# A designed minibinder for an Acinetobacter baumannii NTP transferase domain

A lone tryptophan, set in a helix among leucine, methionine and lysine, is the most distinctive residue of this site on an NTP transferase domain-containing protein from Acinetobacter baumannii. The binder is a 94-residue miniprotein. All structures and changes in binding described here come from a computational model, and none is measured.

Target sequence: MNKGYPITDLVILAGGQARRMNGLNKLLQQFDGDTQLLKIHQKLKSSVSEIWVNSHRDYSIYQSIVPDIKCFQDDASGFFGPLMGMKSAWSHVKADYVLFIPCDVTYIPTQVVAKLHSALRKNKQAQAAYVSINGDALYPFCLLNRE

Starting binder: RKTPREILEELIAAGATADGMAEFLRRAGAVVVKDDGDDINFIYIPSTPVGQKVQKYMNERREEIKKMSNKEKRKVFMEAYARARKEVAEEAAQ

Predicted starting complex, target first:
Amino acid sequence: MNKGYPITDLVILAGGQARRMNGLNKLLQQFDGDTQLLKIHQKLKSSVSEIWVNSHRDYSIYQSIVPDIKCFQDDASGFFGPLMGMKSAWSHVKADYVLFIPCDVTYIPTQVVAKLHSALRKNKQAQAAYVSINGDALYPFCLLNRE
Amino acid sequence: RKTPREILEELIAAGATADGMAEFLRRAGAVVVKDDGDDINFIYIPSTPVGQKVQKYMNERREEIKKMSNKEKRKVFMEAYARARKEVAEEAAQ
């Protein structure tokens, strides 16, 4: 399918509860009978170039679900929230645009990448586009222009 | 003007953990894409009290939802989201 937008990499931010020592790996949880990693991959693989998982755990399990999945850790430990994972992505992603998503989103429409790009194209001064639902921002779900 | 990487590095160095994402987006001049019910794009909010309730409501109807079109799934999700927001707000007011 013609994407109609610049080459974009996807980074799934999977450091939340597991990195806070909760033990729960949300990327391996099931919704609608399918593992969350598989659901995200199936929904977005045709919309992006490379797919990365930011995580400190379970790489072999991720690779058993998606054999070619690429993983990386935060550059430094001890940080909470998504910013360190987002910053750490710079040594891995190569595309000029990167989409960050949390690992427990569901019902991702296949058009979301195109719509975020359309918003950036229409707002040349913006370096990022993000999504809100009824006034609630979906942090850290955002598309970045790396330049 | 600072790049997104430079903004991230500054916020991390300043120790911004609460509201750090909001401040990042503000400094990046981010544009919002609203999913307010008129479009085919729909995104579930994860891990928050609202998101947890939405996941519960959607799971209660899981088998029915599996049979739905994408448009029907989106309608059910928007209804669940509105319900969850209302219930969380009511709980916080107690």
């Amino acid at each position: 399918m013609n994407k109609g937008y610049p080459i974009t990499d996807l980074v799934i931010l999977a450091g939340g509860q597991a990195r806070r020592m909760n033990g729960l790996n949300k990327l391996l949880q099931q919704f609608d009978g399918d593992t969350q990693l598989l659901k995200i991959h199936q929904k977005l693989k045709s919309s992006v170039s490379e797919i990365w998982v930011n995580s400190h755990r379970d790489y072999s399990i991720y690779q058993s679900i998606v054999p070619d999945i690429k993983c990386f850790q935060d550059d430094a430990s001890g940080f909470f929230g998504p910013l360190m994972g987002m910053k750490s992505a710079w040594s891995h992603v190569k595309a000029d645009y990167v989409l960050f998503i949390p690992c427990d989103v569901t019902y991702i429409p296949t058009q979301v990448v195109a719509k975020l790009h359309s918003a950036l194209r229409k707002n040349k001064q913006a370096q990022a586009a993000y999504v809100s639902i009824n006034g609630d921002a979906l942090y850290p779900f955002c598309l970045l222009n790396r330049e | 003007r600072k790049t997104p990487r430079e903004i991230l590095e500054e916020l991390i160095a300043a120790g911004a953990t609460a509201d750090g994402m909001a401040e990042f987006l503000r400094r990046a001049g981010a544009v919002v894409v609203k999913d307010d019910g008129d479009d085919i794009n729909f995104i579930y909010i994860p891990s928050t009290p609202v998101g947890q309730k939405v996941q519960k409501y959607m799971n209660e109807r899981r088998e029915e939802i599996k049979k739905m079109s994408n448009k029907e799934k989106r309608k059910v999700f928007m209804e669940a989201y509105a319900r969850a927001r209302k219930e969380v707000a009511e709980e916080a007011a107690q």

Mutations always refer to the binder, and each mutant is made from, and compared with, the best design so far.

(1) With A22P, binding is expected to stay level with the starting design. Alanine and proline both pack against target Y139 from the binder's second helix, so the ring appears to be tolerated without adding much. The mutation is set aside.

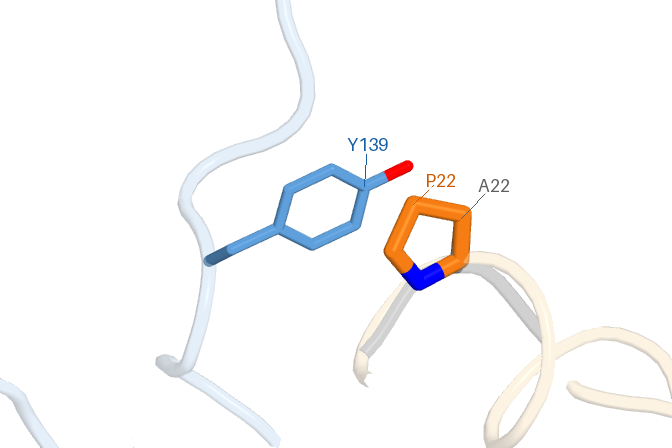
A22P beside target Y139, with the old side chain in gray, the new one in orange and the target in blue. Dashes in these pictures mark polar contacts in a single prediction; a bond that most other predictions lack is treated as absent in the text.

(2) The I65P mutant brings no predicted gain or loss. Neither residue at this position in the binder's third helix makes lasting contact with the target. Proline often disrupts a helix, but any such cost does not show in the modelled binding.

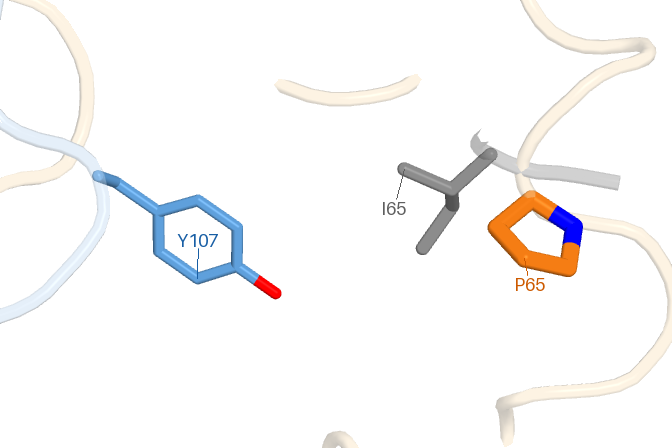
I65P, shown with target Y107.

(3) The interaction made by A28T is predicted to keep its strength. At the end of the binder's second helix, threonine retains alanine's backbone hydrogen bond to target Q127 and also packs against that residue. The added contact earns no advantage, and the starting design stands.

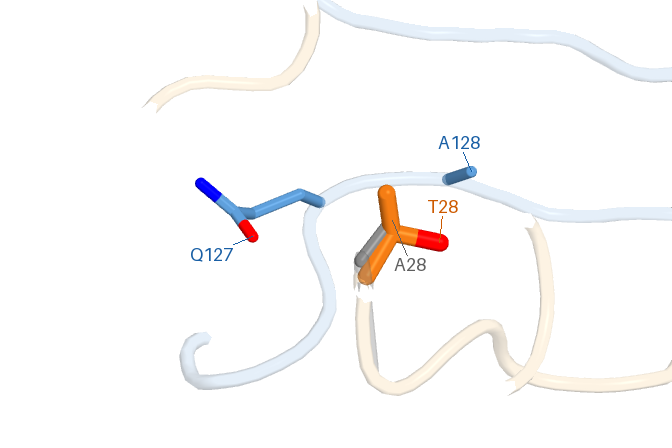
A28T with target Q127 and A128.

(4) Once A22P, D35M, P46L and R85K are combined, binding is expected to increase, and this mutant becomes the best design so far. In the loop after the binder's first strand, M35 keeps aspartate's backbone hydrogen bond to target S132 and adds packing on target V131, a plausible benefit of replacing a charge with a nonpolar chain. Binder K85 preserves arginine's salt bridge to target D136 and hydrogen bond to the N134 backbone, and now packs on N134 too. Binder P22 still rests on target Y139, while L46, like the proline before it, only grazes target D104. A22P alone makes no difference, but the gain cannot be assigned to any single mutation.

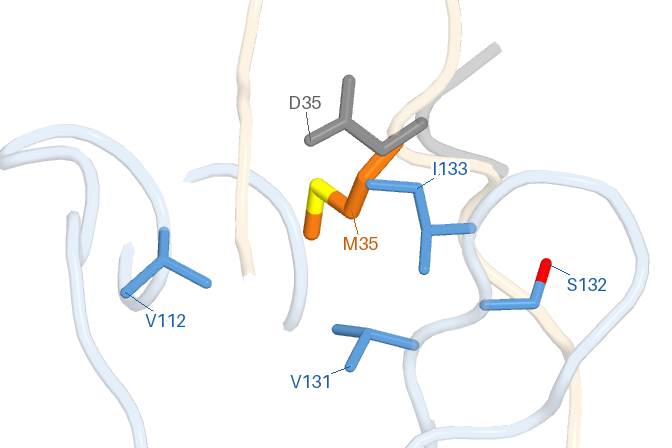
D35M with target V112, V131, S132 and I133.

(5) The mutant carrying P4V, R5K, D19E and F24L is predicted to bind no better and no worse. In the binder's first helix, V4 trades proline's contact with target W90 for one with L144, while K5 packs on W90 as arginine does. Binder L24 scarcely reaches target M86 and L144, where phenylalanine packs, and E19 loses aspartate's already faint contacts. Small gains and losses may cancel, and the set is not kept.

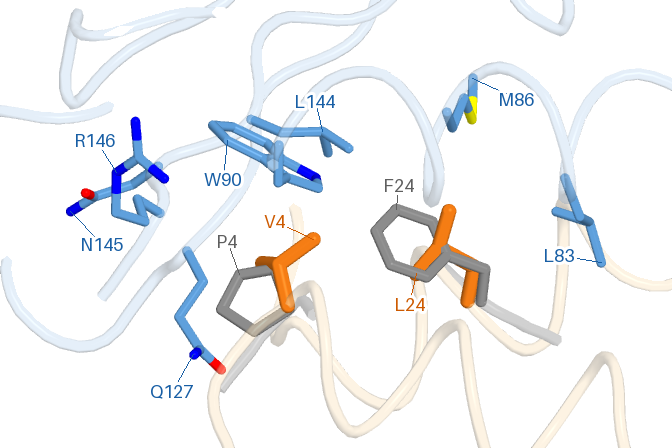
P4V and F24L with target residues including M86, W90, Q127 and L144.

(6) The interaction made by L46A holds its predicted strength. Leucine in this binder loop only brushes target D104, whereas alanine forms a backbone hydrogen bond with it. The large side chain seems dispensable here, but with no gain, leucine stays.

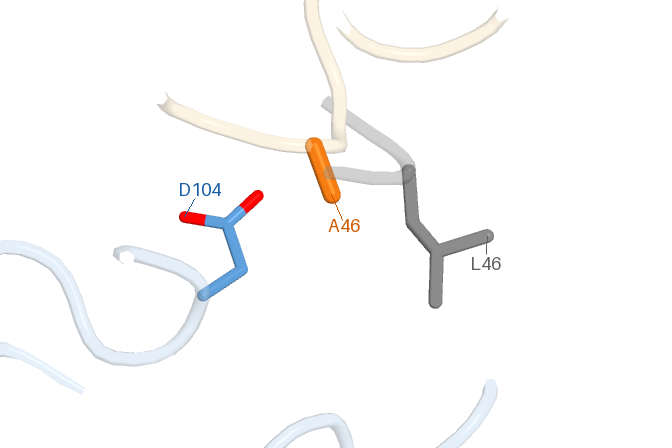
L46A next to target D104.

(7) With L8M, binding is expected to remain unchanged. From the binder's first helix, leucine packs on target L83, M86, K87 and W90, while methionine keeps only M86 and K87. Binder F24 meanwhile shifts from target M86 to L83, suggesting that this hydrophobic patch can repack around either side chain. Leucine is retained.

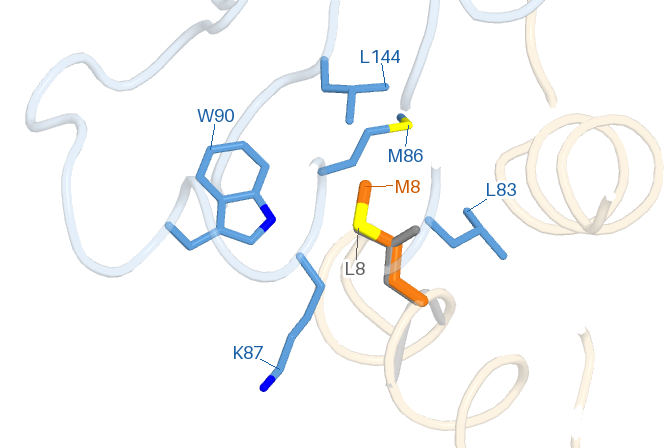
L8M with target L83, M86, K87, W90 and L144.

(8) K2R yields neither gain nor loss in modelled binding and is left behind. This residue near the binder's N terminus hydrogen-bonds to target Q127 through its backbone, which lysine and arginine can do equally well. Binder P4 and L8 lose contact with target W90 at no evident cost.

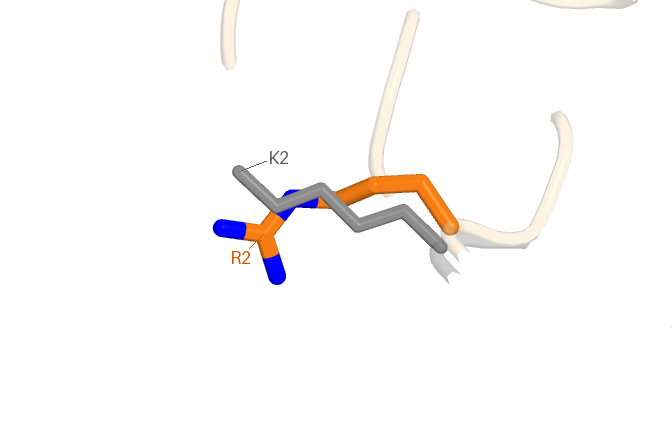
K2R, with no target residue close enough to be drawn.

(9) The interaction made by N41Y is computed to match the best design so far. Asparagine in this binder loop hardly meets target P109, whereas tyrosine packs on P109 and K115 and hydrogen-bonds to Q111. The contacts do not explain why this fuller fit brings no benefit, and asparagine stays.

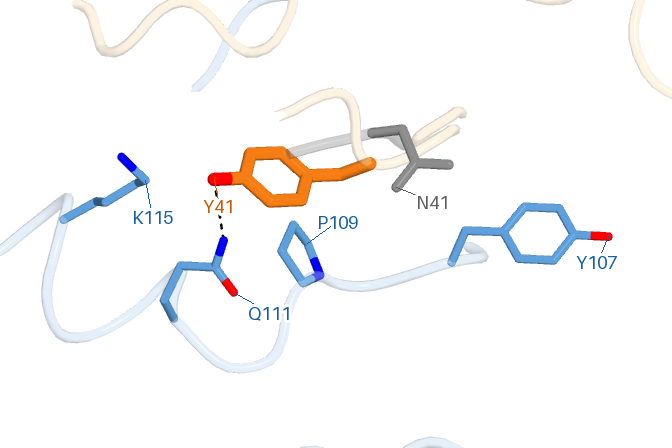
N41Y with target Y107, P109, Q111 and K115.

(10) When A18N, S47L, Y81E and K85R are made together, binding is expected to decrease, and the binder shifts its pose. Binder S47 hydrogen-bonds to target D104 through side chain and backbone, but leucine has no hydroxyl and loses contact. In the binder's fourth helix, E81 gives up tyrosine's packing on target I133 and N134 and its hydrogen bond to D136, a like charge that may repel it. Binder R85 also loses contact, although arginine pairs with target D136 in the starting design. Binder N18, like alanine, only skims the loop around target F80. Lost polar anchors are a likely cause, though none is tested alone, and the set is discarded.

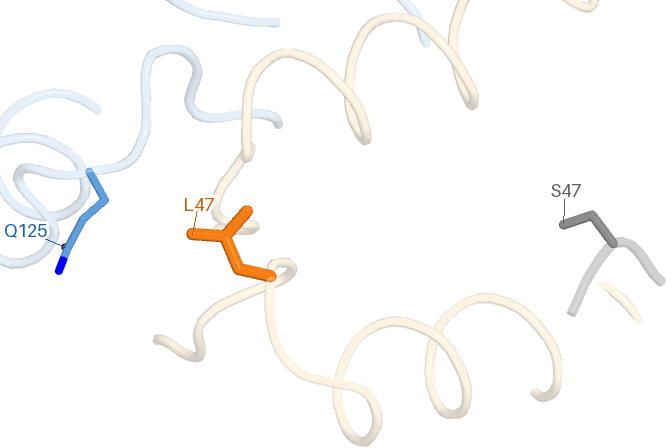
S47L with target Q125, the old binder laid onto the new pose.

(11) The mutant with T3I, I12R, I43A and M78F is predicted to bind far worse and is dropped. The model cannot place it reliably, so only the old contacts offer clues. Binder I12 packs among target F79, L83, M84 and K87, where arginine would bring a charge into a greasy patch beside a lysine. That is a plausible cause, but an unproven one, since the mutations also alter binder T3 against target E147, M78 against target I133, and I43, lightly touching target V105 to Y107.

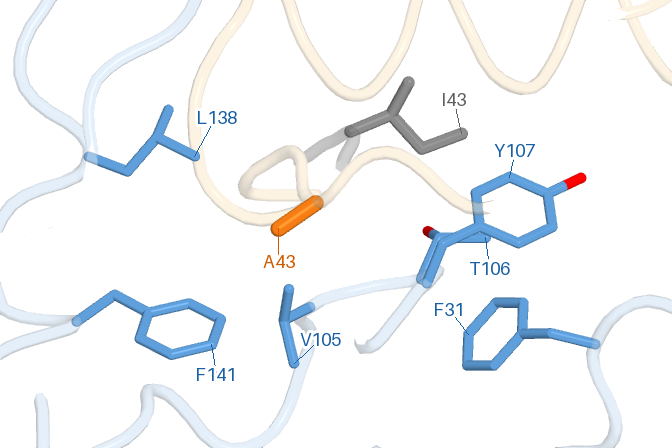
I43A with target residues including V105, T106, Y107, L138 and F141.

(12) The interaction made by L25M gains predicted strength, and this mutant becomes the best design so far. From the binder's second helix, leucine packs on target Y130 and Y139. Methionine keeps both and also reaches C142. Its longer, unbranched chain probably fits better among the aromatic rings and the cysteine, even though binder L11 and F24 give up some packing nearby.

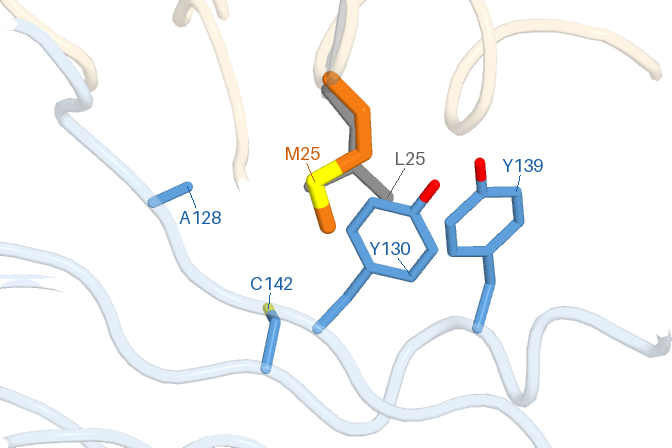
L25M with target A128, Y130, Y139 and C142.

(13) With K34M, binding is expected to fall, so lysine stays. Both residues at this position in the binder's first strand have only marginal contact with target S132, which does not explain the result. The effect may be indirect, since binder I43 loses its packing on target V105 and binder K85 loses a hydrogen bond to target N134.

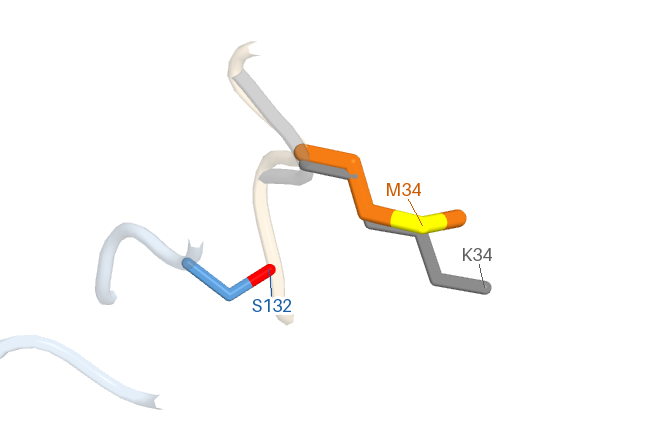
K34M beside target S132.

(14) I45P is predicted to bind less well and is dropped. Isoleucine in this binder loop packs on target P102 and L138, whereas proline merely grazes D104 and V105. Binder S47 also loses its backbone hydrogen bond to target D104. Proline probably both leaves a hydrophobic recess unfilled and constrains the loop.

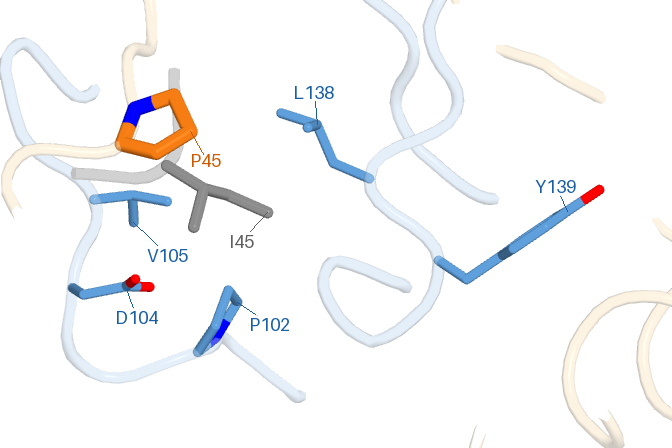
I45P with target P102, D104, V105, L138 and Y139.

(15) The interaction made by the mutant with R5K, A30S, Y44I and L46A loses predicted strength, and the set is not kept. Binder I44 retains the backbone hydrogen bond and packing with target T106 but lacks tyrosine's contact with Y107. Binder S30 packs on target A128 and Y130 as alanine does, now with a hydroxyl to accommodate. Binder K5 still meets target W90, and A46 keeps the backbone bond to target D104 while adding some packing. Because R5K and L46A are tolerated in earlier mutants, suspicion falls on Y44I or A30S.

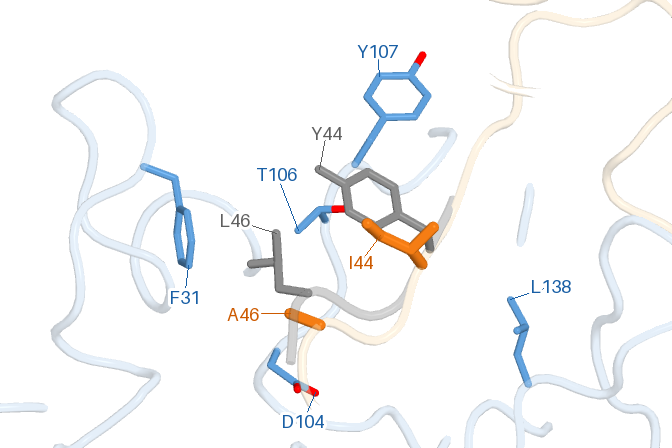
Y44I and L46A with target F31, D104, T106, Y107 and L138.

(16) Once V31F is introduced, binding is expected to increase, and the mutation is kept. In the binder's first strand, phenylalanine preserves valine's backbone hydrogen bonds to target A128 and Y130. It still packs on target A119 and N123, but no longer on A126 or A129. The broad ring may cover the target helix more effectively, though the contacts alone do not account for the gain.

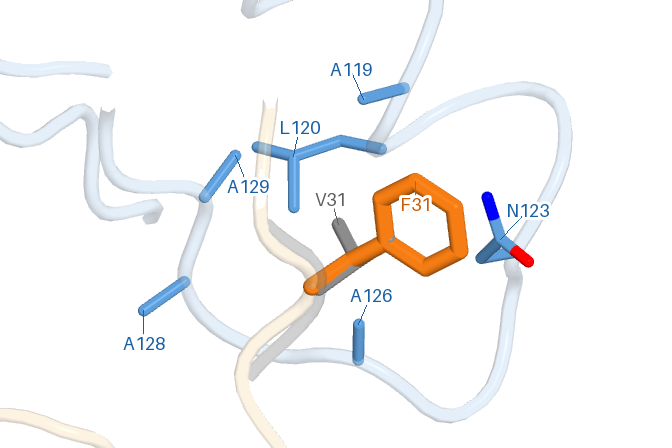
V31F with target A119, L120, N123, A126, A128 and A129.

This last mutant is the best overall. It carries A22P, L25M, V31F, D35M, P46L and R85K, and is predicted to bind far better than the starting design, with a confidently modelled interface.

Final binder: RKTPREILEELIAAGATADGMPEFMRRAGAFVVKMDGDDINFIYILSTPVGQKVQKYMNERREEIKKMSNKEKRKVFMEAYARAKKEVAEEAAQ

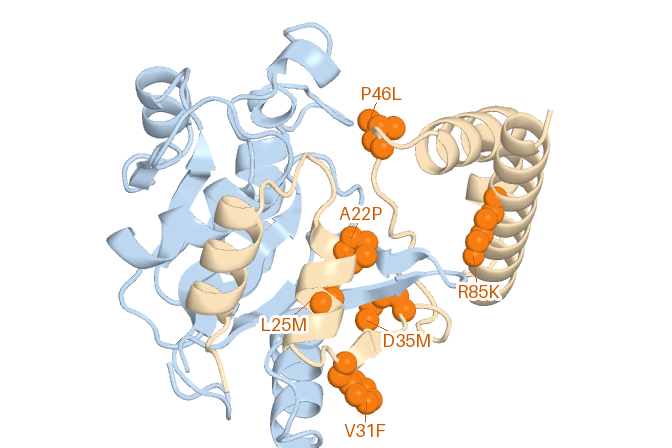
The final complex, with the target in pale blue, the binder in pale orange and side chains that differ from the start as orange spheres.

The predictions favor a binder that pairs its backbone with target A128, Y130 and S132 through positions 31 and 33 to 35, and flanks that pairing with nonpolar side chains. The clearest preferences are methionine at binder 25, against target Y130, Y139 and C142, and phenylalanine at 31, against target A119 and N123. Methionine at 35 has support only in combination. Hydrophobic residues at binder 8, 12 and 21 cover the helix around target L83 and M86, and isoleucine at 45 suits target P102 and L138.

The favored designs also keep tyrosine at binder 44 along target T106, serine at 47 for target D104, and tyrosine at 81 with a basic residue at 85 for target D136. The modelled results argue against proline at 45 and methionine at 34. Less certainly, because these changes come in groups, they argue against a charge at 12, leucine at 47 and an acid at 81.